# Designing a minibinder against phosphoenolpyruvate--glycerone phosphotransferase

The target was phosphoenolpyruvate--glycerone phosphotransferase from Lactobacillales.

Target sequence: MSNLLILVSHSPQITEGLKELLETMVPDDNNRFEVIAAGGTDDGEIGTSVNRILDPILANPDKEIFIFTDMGSAVLSAETALDFLDDDAKSHTHLVKGPLVEGAYVGAVQSTIDRTPEELLQAVKKQS

Starting binder sequence: MSEMEEIKAALSKVDMDEFEAAAMSGEEALEEFVRELLKGVDEGSPAARAIRSLYRVFRKYYLN

This is the structural model for those sequences.
């Protein structure tokens, strides 16, 4: 089973760079995680987009999904996306507390190991 | 159009920076901004629900 890691920041470049870092630094021979760079507006400018967060969730109903954010206000776009999920989608979508870079790195590493969503969330919390 | 497509269409029309700025300015500013977004939107529609969800999330964070 693979996890979906959604990265949210006001900067599209921050999320694209972090995606590249995770894919490079975390060996994933068994394709245990996929990374979505969801930063910026729909037009690629500084800001956030609820739809850039919502779309990958809706497209991946069979994955466990973890959302990482860099600023407090970026959390609001992620929380809004969660409001539109049905109970099933919401049950496998997790808004992760903590710093974006360190949290997403731990999330990627934990994805390569047999962890429950709760164990992954606990591991991120310990590192923050 | 499905309800989800209507929700997404409504969300794509919202300037999130302006919405956040309104919320940061206070309850009256946020309510005025939301009232403007709801002009011409059917009260029970999925679009209205999308706008009200944004209001609830931002109000909770900034105005508690």
């Amino acid at each position: 089973m693979s996890n979906l890691l959604i990265l949210v920041s006001h900067s599209p470049q921050i999320t694209e760079g972090l995606k590249e870092l995770l894919e490079t630094m975390v060996p994933d021979d068994n394709n245990r995680f996929e990374v979505i760079a969801a930063g910026g507006t729909d037009d690629g400018e500084i800001g956030t987009s609820v739809n850039r967060i919502l779309d990958p969730i809706l497209a991946n109903p069979d994955k466990e999904i973890f959302i990482f954010t860099d600023m407090g206000s970026a959390v609001l776009s992620a929380e809004t996306a969660l409001d539109f999920l049905d109970d099933d989608a919401k049950s496998h979508t997790h808004l992760v507390k903590g710093p974006l870079v360190e949290g997403a790195y731990v999330g990627a590493v934990q994805s390569t190991i047999d962890r429950t969503p709760e164990e992954l969330l606990q591991a991120v919390k310990k590192q923050s | 159009m499905s309800e989800m497509e209507e929700i997404k269409a409504a969300l794509s029309k919202v300037d999130m920076d302006e919405f956040e700025a309104a919320a940061m300015s206070g309850e009256e500013a946020l309510e005025e901004f939301v009232r403007e977004l709801l002009k011409g939107v059917d009260e029970g529609s999925p679009a209205a629900r999308a706008i009200r969800s944004l209001y609830r999330v931002f109000r909770k964070y900034y105005l508690n």

All structures and mutation outcomes here came from computational prediction, and none was measured.

## Around the target's F84 and T80

The first design made A50->E in binder helix 4, where the alanine had rested against the target's F84. This variant's predicted grip on the target was far looser than before, so the starting sequence remained the incumbent. No reliable bound arrangement emerged. A longer, charged side chain probably fit poorly beside the aromatic ring.

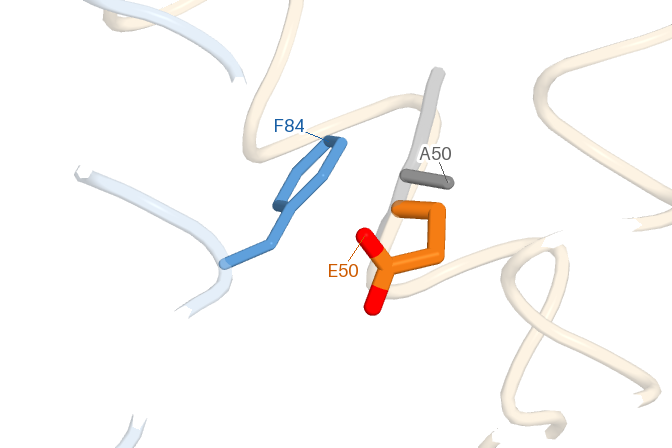
A50->E beside the target's F84, with the old side chain gray, the new one orange and the target residue blue. The close-ups each come from a single predicted structure, whose polar contacts are dashed; a bond that most other predictions lack is treated as absent in the text.

I7->N changed a helix 1 residue that also touched the target's F84. The modelled interface was plausibly much less stable. Asparagine still reached F84, while binder A50 lost touch with it, and binder M16 and V57 picked up the target's S77 and E79, respectively. An amide was likely a poor substitute for hydrocarbon against that ring.

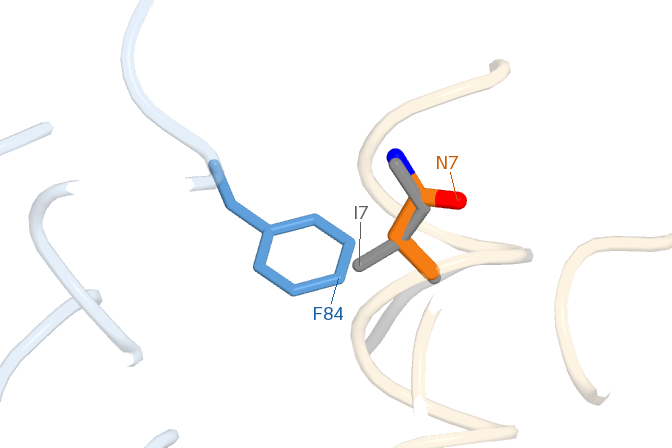
I7->N beside the target's F84.

The next design paired L54->Q with F58->Y in helix 4, where the leucine had met the target's T80 and the phenylalanine its L76. Under these mutations, predicted binding was far worse. Both contacts survived, Q54 added a hydrogen bond to T80, and the surrounding contacts shifted as they had with I7->N. Burying polar groups may have cost more than the hydrogen bond repaid, though neither mutation was tested alone.

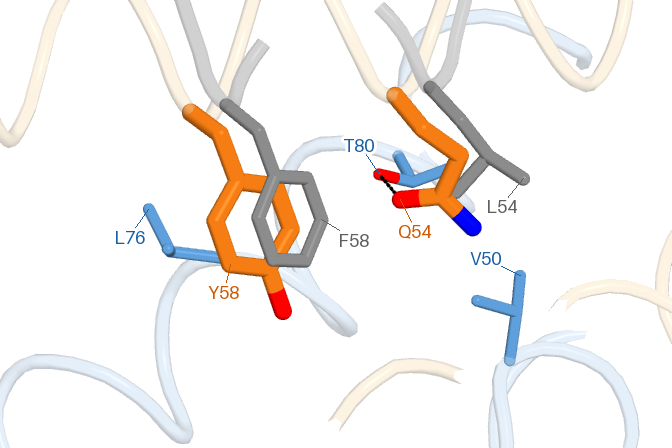
L54->Q and F58->Y with the target's V50, L76 and T80.

## Helix 2 and the surroundings of the salt bridges

M16->N replaced a helix 2 methionine that lay against the target's V50. The variant was predicted to be a much weaker binder than the incumbent. N16 formed a hydrogen bond to the target's S77 but left V50, and binder A50 parted from the target's F84. Nonpolar cover for V50 seemed to be worth more than the new polar contact.

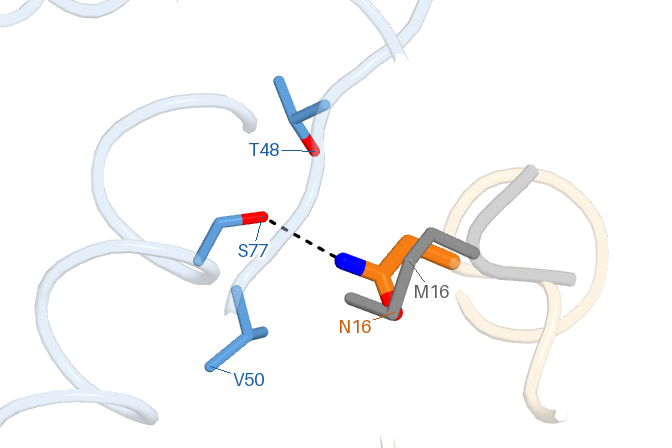
M16->N with the target's T48, V50 and S77.

R56->P altered the helix 4 arginine that formed a salt bridge with the target's D83. Carrying it, the binder formed a weaker predicted interaction than the incumbent did. Proline made no lasting target contact. The binder also lost the hydrogen bonds from S53 and E20 and the contact from L11, despite gains at M16 and D17. Both the missing charge and proline's tendency to distort a helix could have contributed.

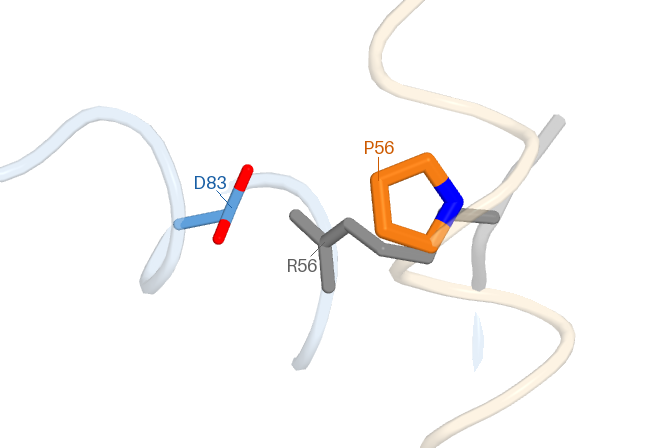
R56->P beside the target's D83.

A50->D returned to the alanine next to the target's F84. The computed grip was far looser than the incumbent's, and the binder could not be placed with confidence. Since aspartate fared like glutamate, this spot probably disfavored acids of either length, although charge and added bulk could not be separated.

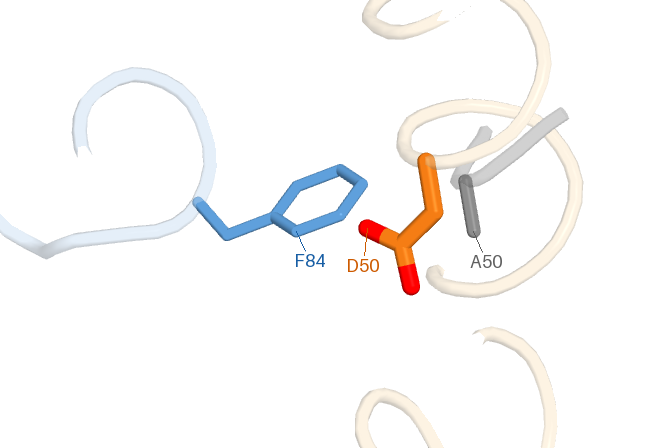
A50->D beside the target's F84.

K8->R and L11->I came together in helix 1. K8 had a salt bridge to the target's D55 and met its N51, partly through a backbone hydrogen bond, while L11 touched the target's V50 and F84. The predicted interface was plausibly less stable afterward. R8 kept all of lysine's interactions, and I11 kept leucine's while adding N51. The contacts did not explain the decline or show which mutation caused it.

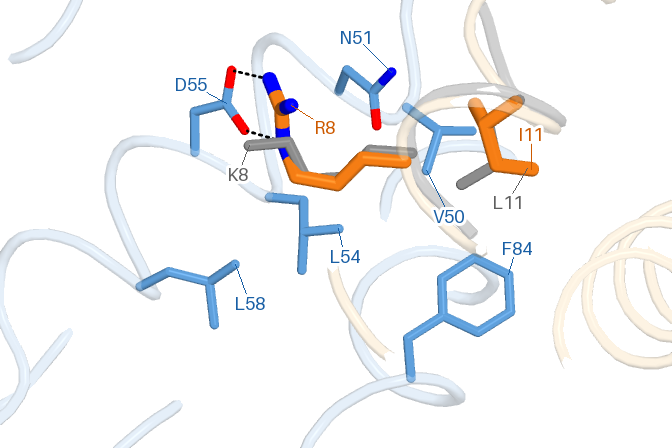
K8->R and L11->I with the target's V50, N51, D55 and F84.

E20->Y swapped out a helix 2 glutamate that was hydrogen-bonded to the target's S73. Under this mutation, modelled binding was worse. Tyrosine lay across the target's G72, S73 and L76 without that bond. Binder F58 lost its contact with L76, while binder M16 and D17 gained contacts. The broader coverage apparently did not make up for the interactions it displaced.

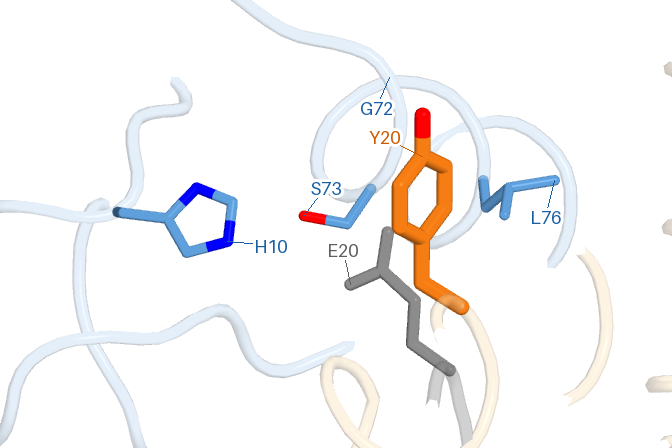
E20->Y with the target's H10, G72, S73 and L76.

## The nonpolar faces of helices 4 and 1

V57->I added one carbon to a helix 4 residue touching the target's L76. The variant was predicted to be a stronger binder than the incumbent and took its place. I57 kept L76 and extended to the target's E79 and T80. It likely filled spare room along that target helix while retaining valine's branched, nonpolar character.

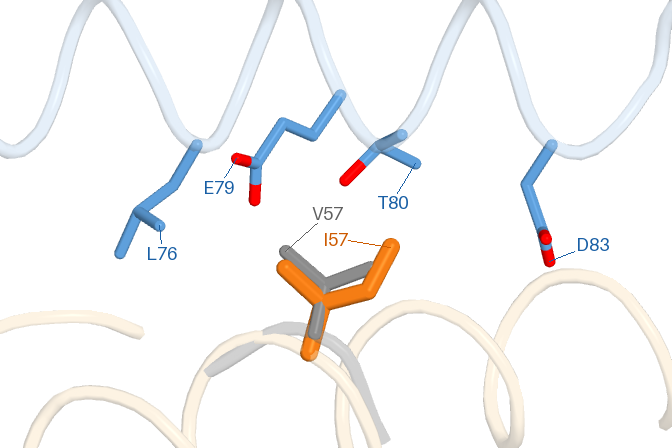
V57->I with the target's L76, E79, T80 and D83.

On that background came M4->D in helix 1 and R49->V in helix 4. M4 had leaned on the target's L58, whereas R49 only grazed its F84. With both mutations, the binder's expected interaction was far weaker than the incumbent's, and no trustworthy complex was obtained. Putting a charge beside L58 was a plausible cause, but an effect of R49->V could not be excluded.

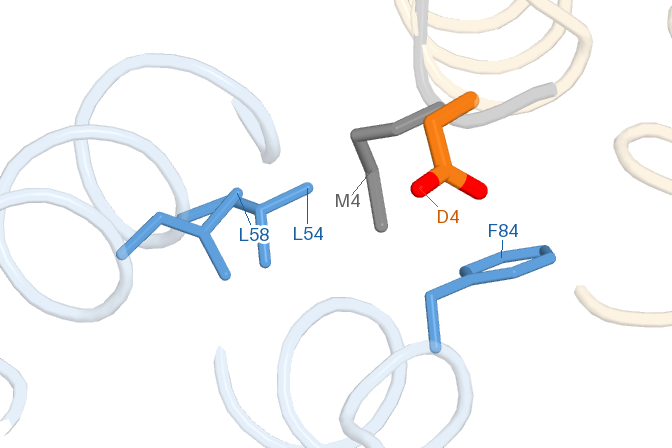
M4->D with the target's L54, L58 and F84.

L11->F put an aromatic ring where leucine had contacted the target's V50 and F84. The predicted grip was tighter than before, and the mutation joined V57->I in the incumbent. F11 held both partners and also reached the target's T80, probably filling the space between two target helices more completely. Elsewhere, binder S12 gained a hydrogen bond to the target's N51 and binder Y61 met the target's G72, while binder A50 and Y62 lost their contacts.

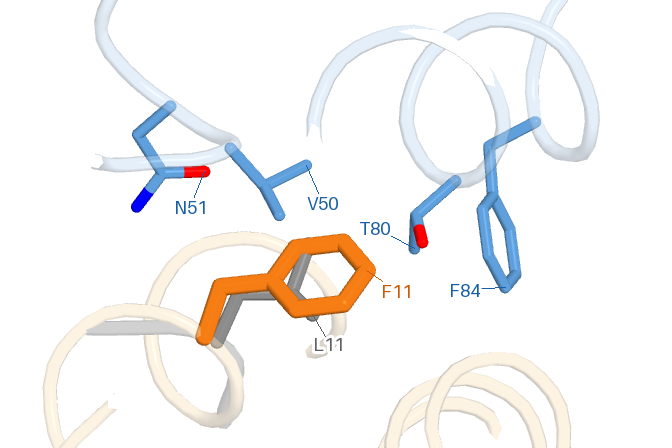
L11->F with the target's V50, N51, T80 and F84.

F11->K then replaced that ring, which sat among the target's V50, T80 and F84. The computed interface was plausibly far less stable, with no dependable binding position to inspect. Lysine presumably gave up the ring's broad surface and brought a charge into a largely nonpolar site.

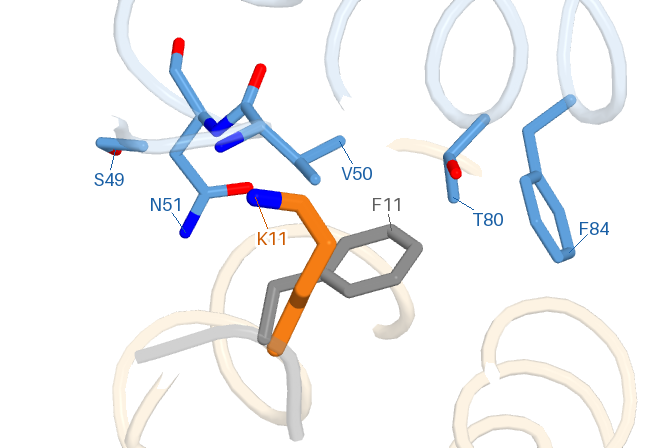
F11->K laid onto the earlier design's pose, with the target's V50, N51, T80 and F84.

## Near the target's N51, L76 and D83

Another design combined S12->A in helix 1 with Y61->H in helix 4. The serine had hydrogen-bonded to the target's N51, and the tyrosine had touched its G72 and L76. Under the pair, predicted binding was better, and both were carried forward. A12 only brushed the target's D42 and N51, and H61 kept just L76. However, binder E20 settled against the target's S73, and binder Y62 regained L76. A better fit of those residues may have helped, but neither mutation could be credited alone.

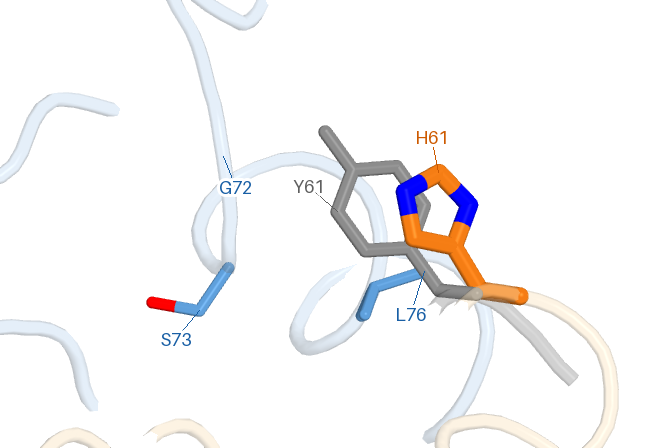
Y61->H with the target's G72, S73 and L76.

S53->V changed a helix 4 serine that hydrogen-bonded to the target's D83 and touched its F84. The variant was about the same as the incumbent in predicted binding and was not kept. Valine contacted both residues without the hydrogen bond, so the added nonpolar surface may have roughly offset that loss.

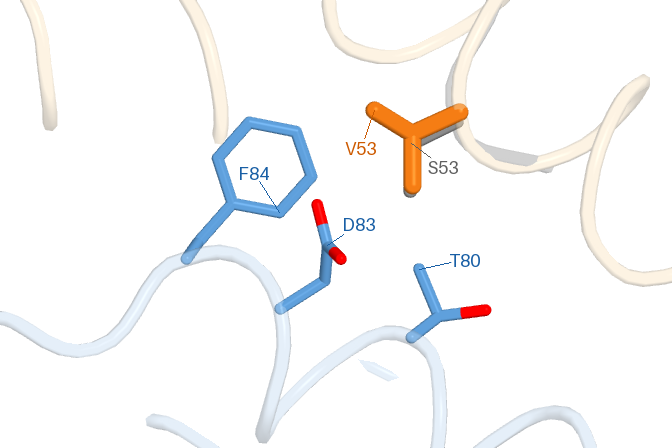
S53->V with the target's T80, D83 and F84.

F11->L was then combined with L54->Q. Binder F11 had spanned the target's V50, T80 and F84, and binder L54 had also met T80. Carrying both, the binder formed a far weaker modelled interaction than the incumbent did. L11 retained only V50, and Q54 touched T80, this time without a hydrogen bond. Poorer nonpolar cover of T80 and F84 was a likely reason, consistent with the earlier designs at these positions, though each mutation's share was unknown.

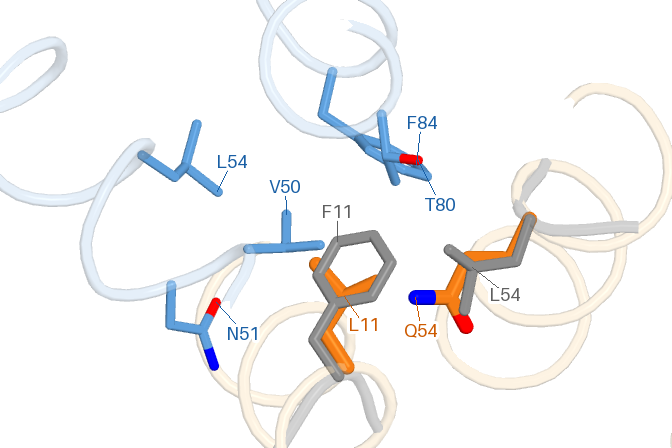
F11->L and L54->Q with the target's V50, N51, T80 and F84.

K8->L replaced the helix 1 lysine, which by then lay along the target's N51 and L54 and still paired with its D55. The predicted grip was looser than before. Leucine preserved the N51 and L54 contacts, including the backbone hydrogen bond to N51, which left the lost salt bridge as the likeliest explanation.

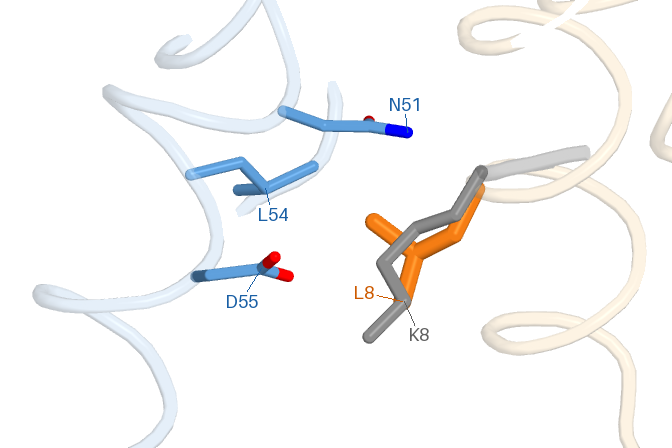
K8->L with the target's N51, L54 and D55.

## The interface as a whole

The best design carried L11->F, S12->A, V57->I and Y61->H. Its interface was confidently modelled, and its predicted binding was far better than that of the starting binder.

Final sequence: MSEMEEIKAAFAKVDMDEFEAAAMSGEEALEEFVRELLKGVDEGSPAARAIRSLYRIFRKHYLN

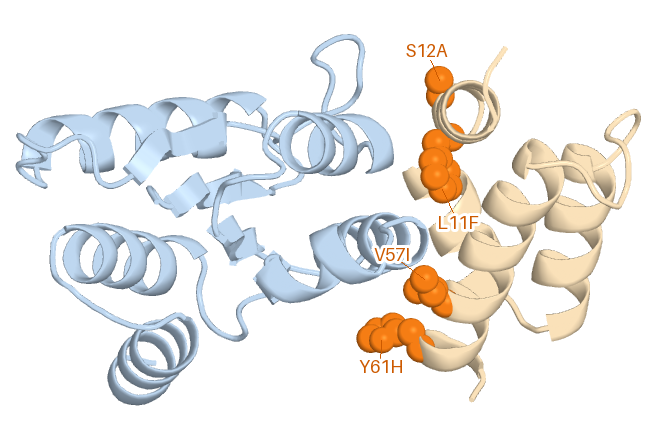
The final complex, with the target pale blue, the binder pale orange and the side chains that differ from the start as orange spheres.

The predictions favored nonpolar cover over the target's V50, L76, T80 and F84. The clearest gains came from larger hydrophobic side chains, phenylalanine at binder position 11 and isoleucine at 57. They also favored keeping binder I7 and M16 nonpolar and A50 small and uncharged. Support for binder M4, L54 and F58, like that for A12 and H61, came only from paired mutations.

Among the polar contacts, the predictions favored binder K8 facing the target's D55, E20 bonding to its S73 and R56 facing its D83, although R56 was compared only with proline. Binder position 53 accepted either serine or valine. They disfavored acids at 50, lysine at 11, proline at 56 and amides in place of hydrophobic contacts, even where the amide gained a hydrogen bond.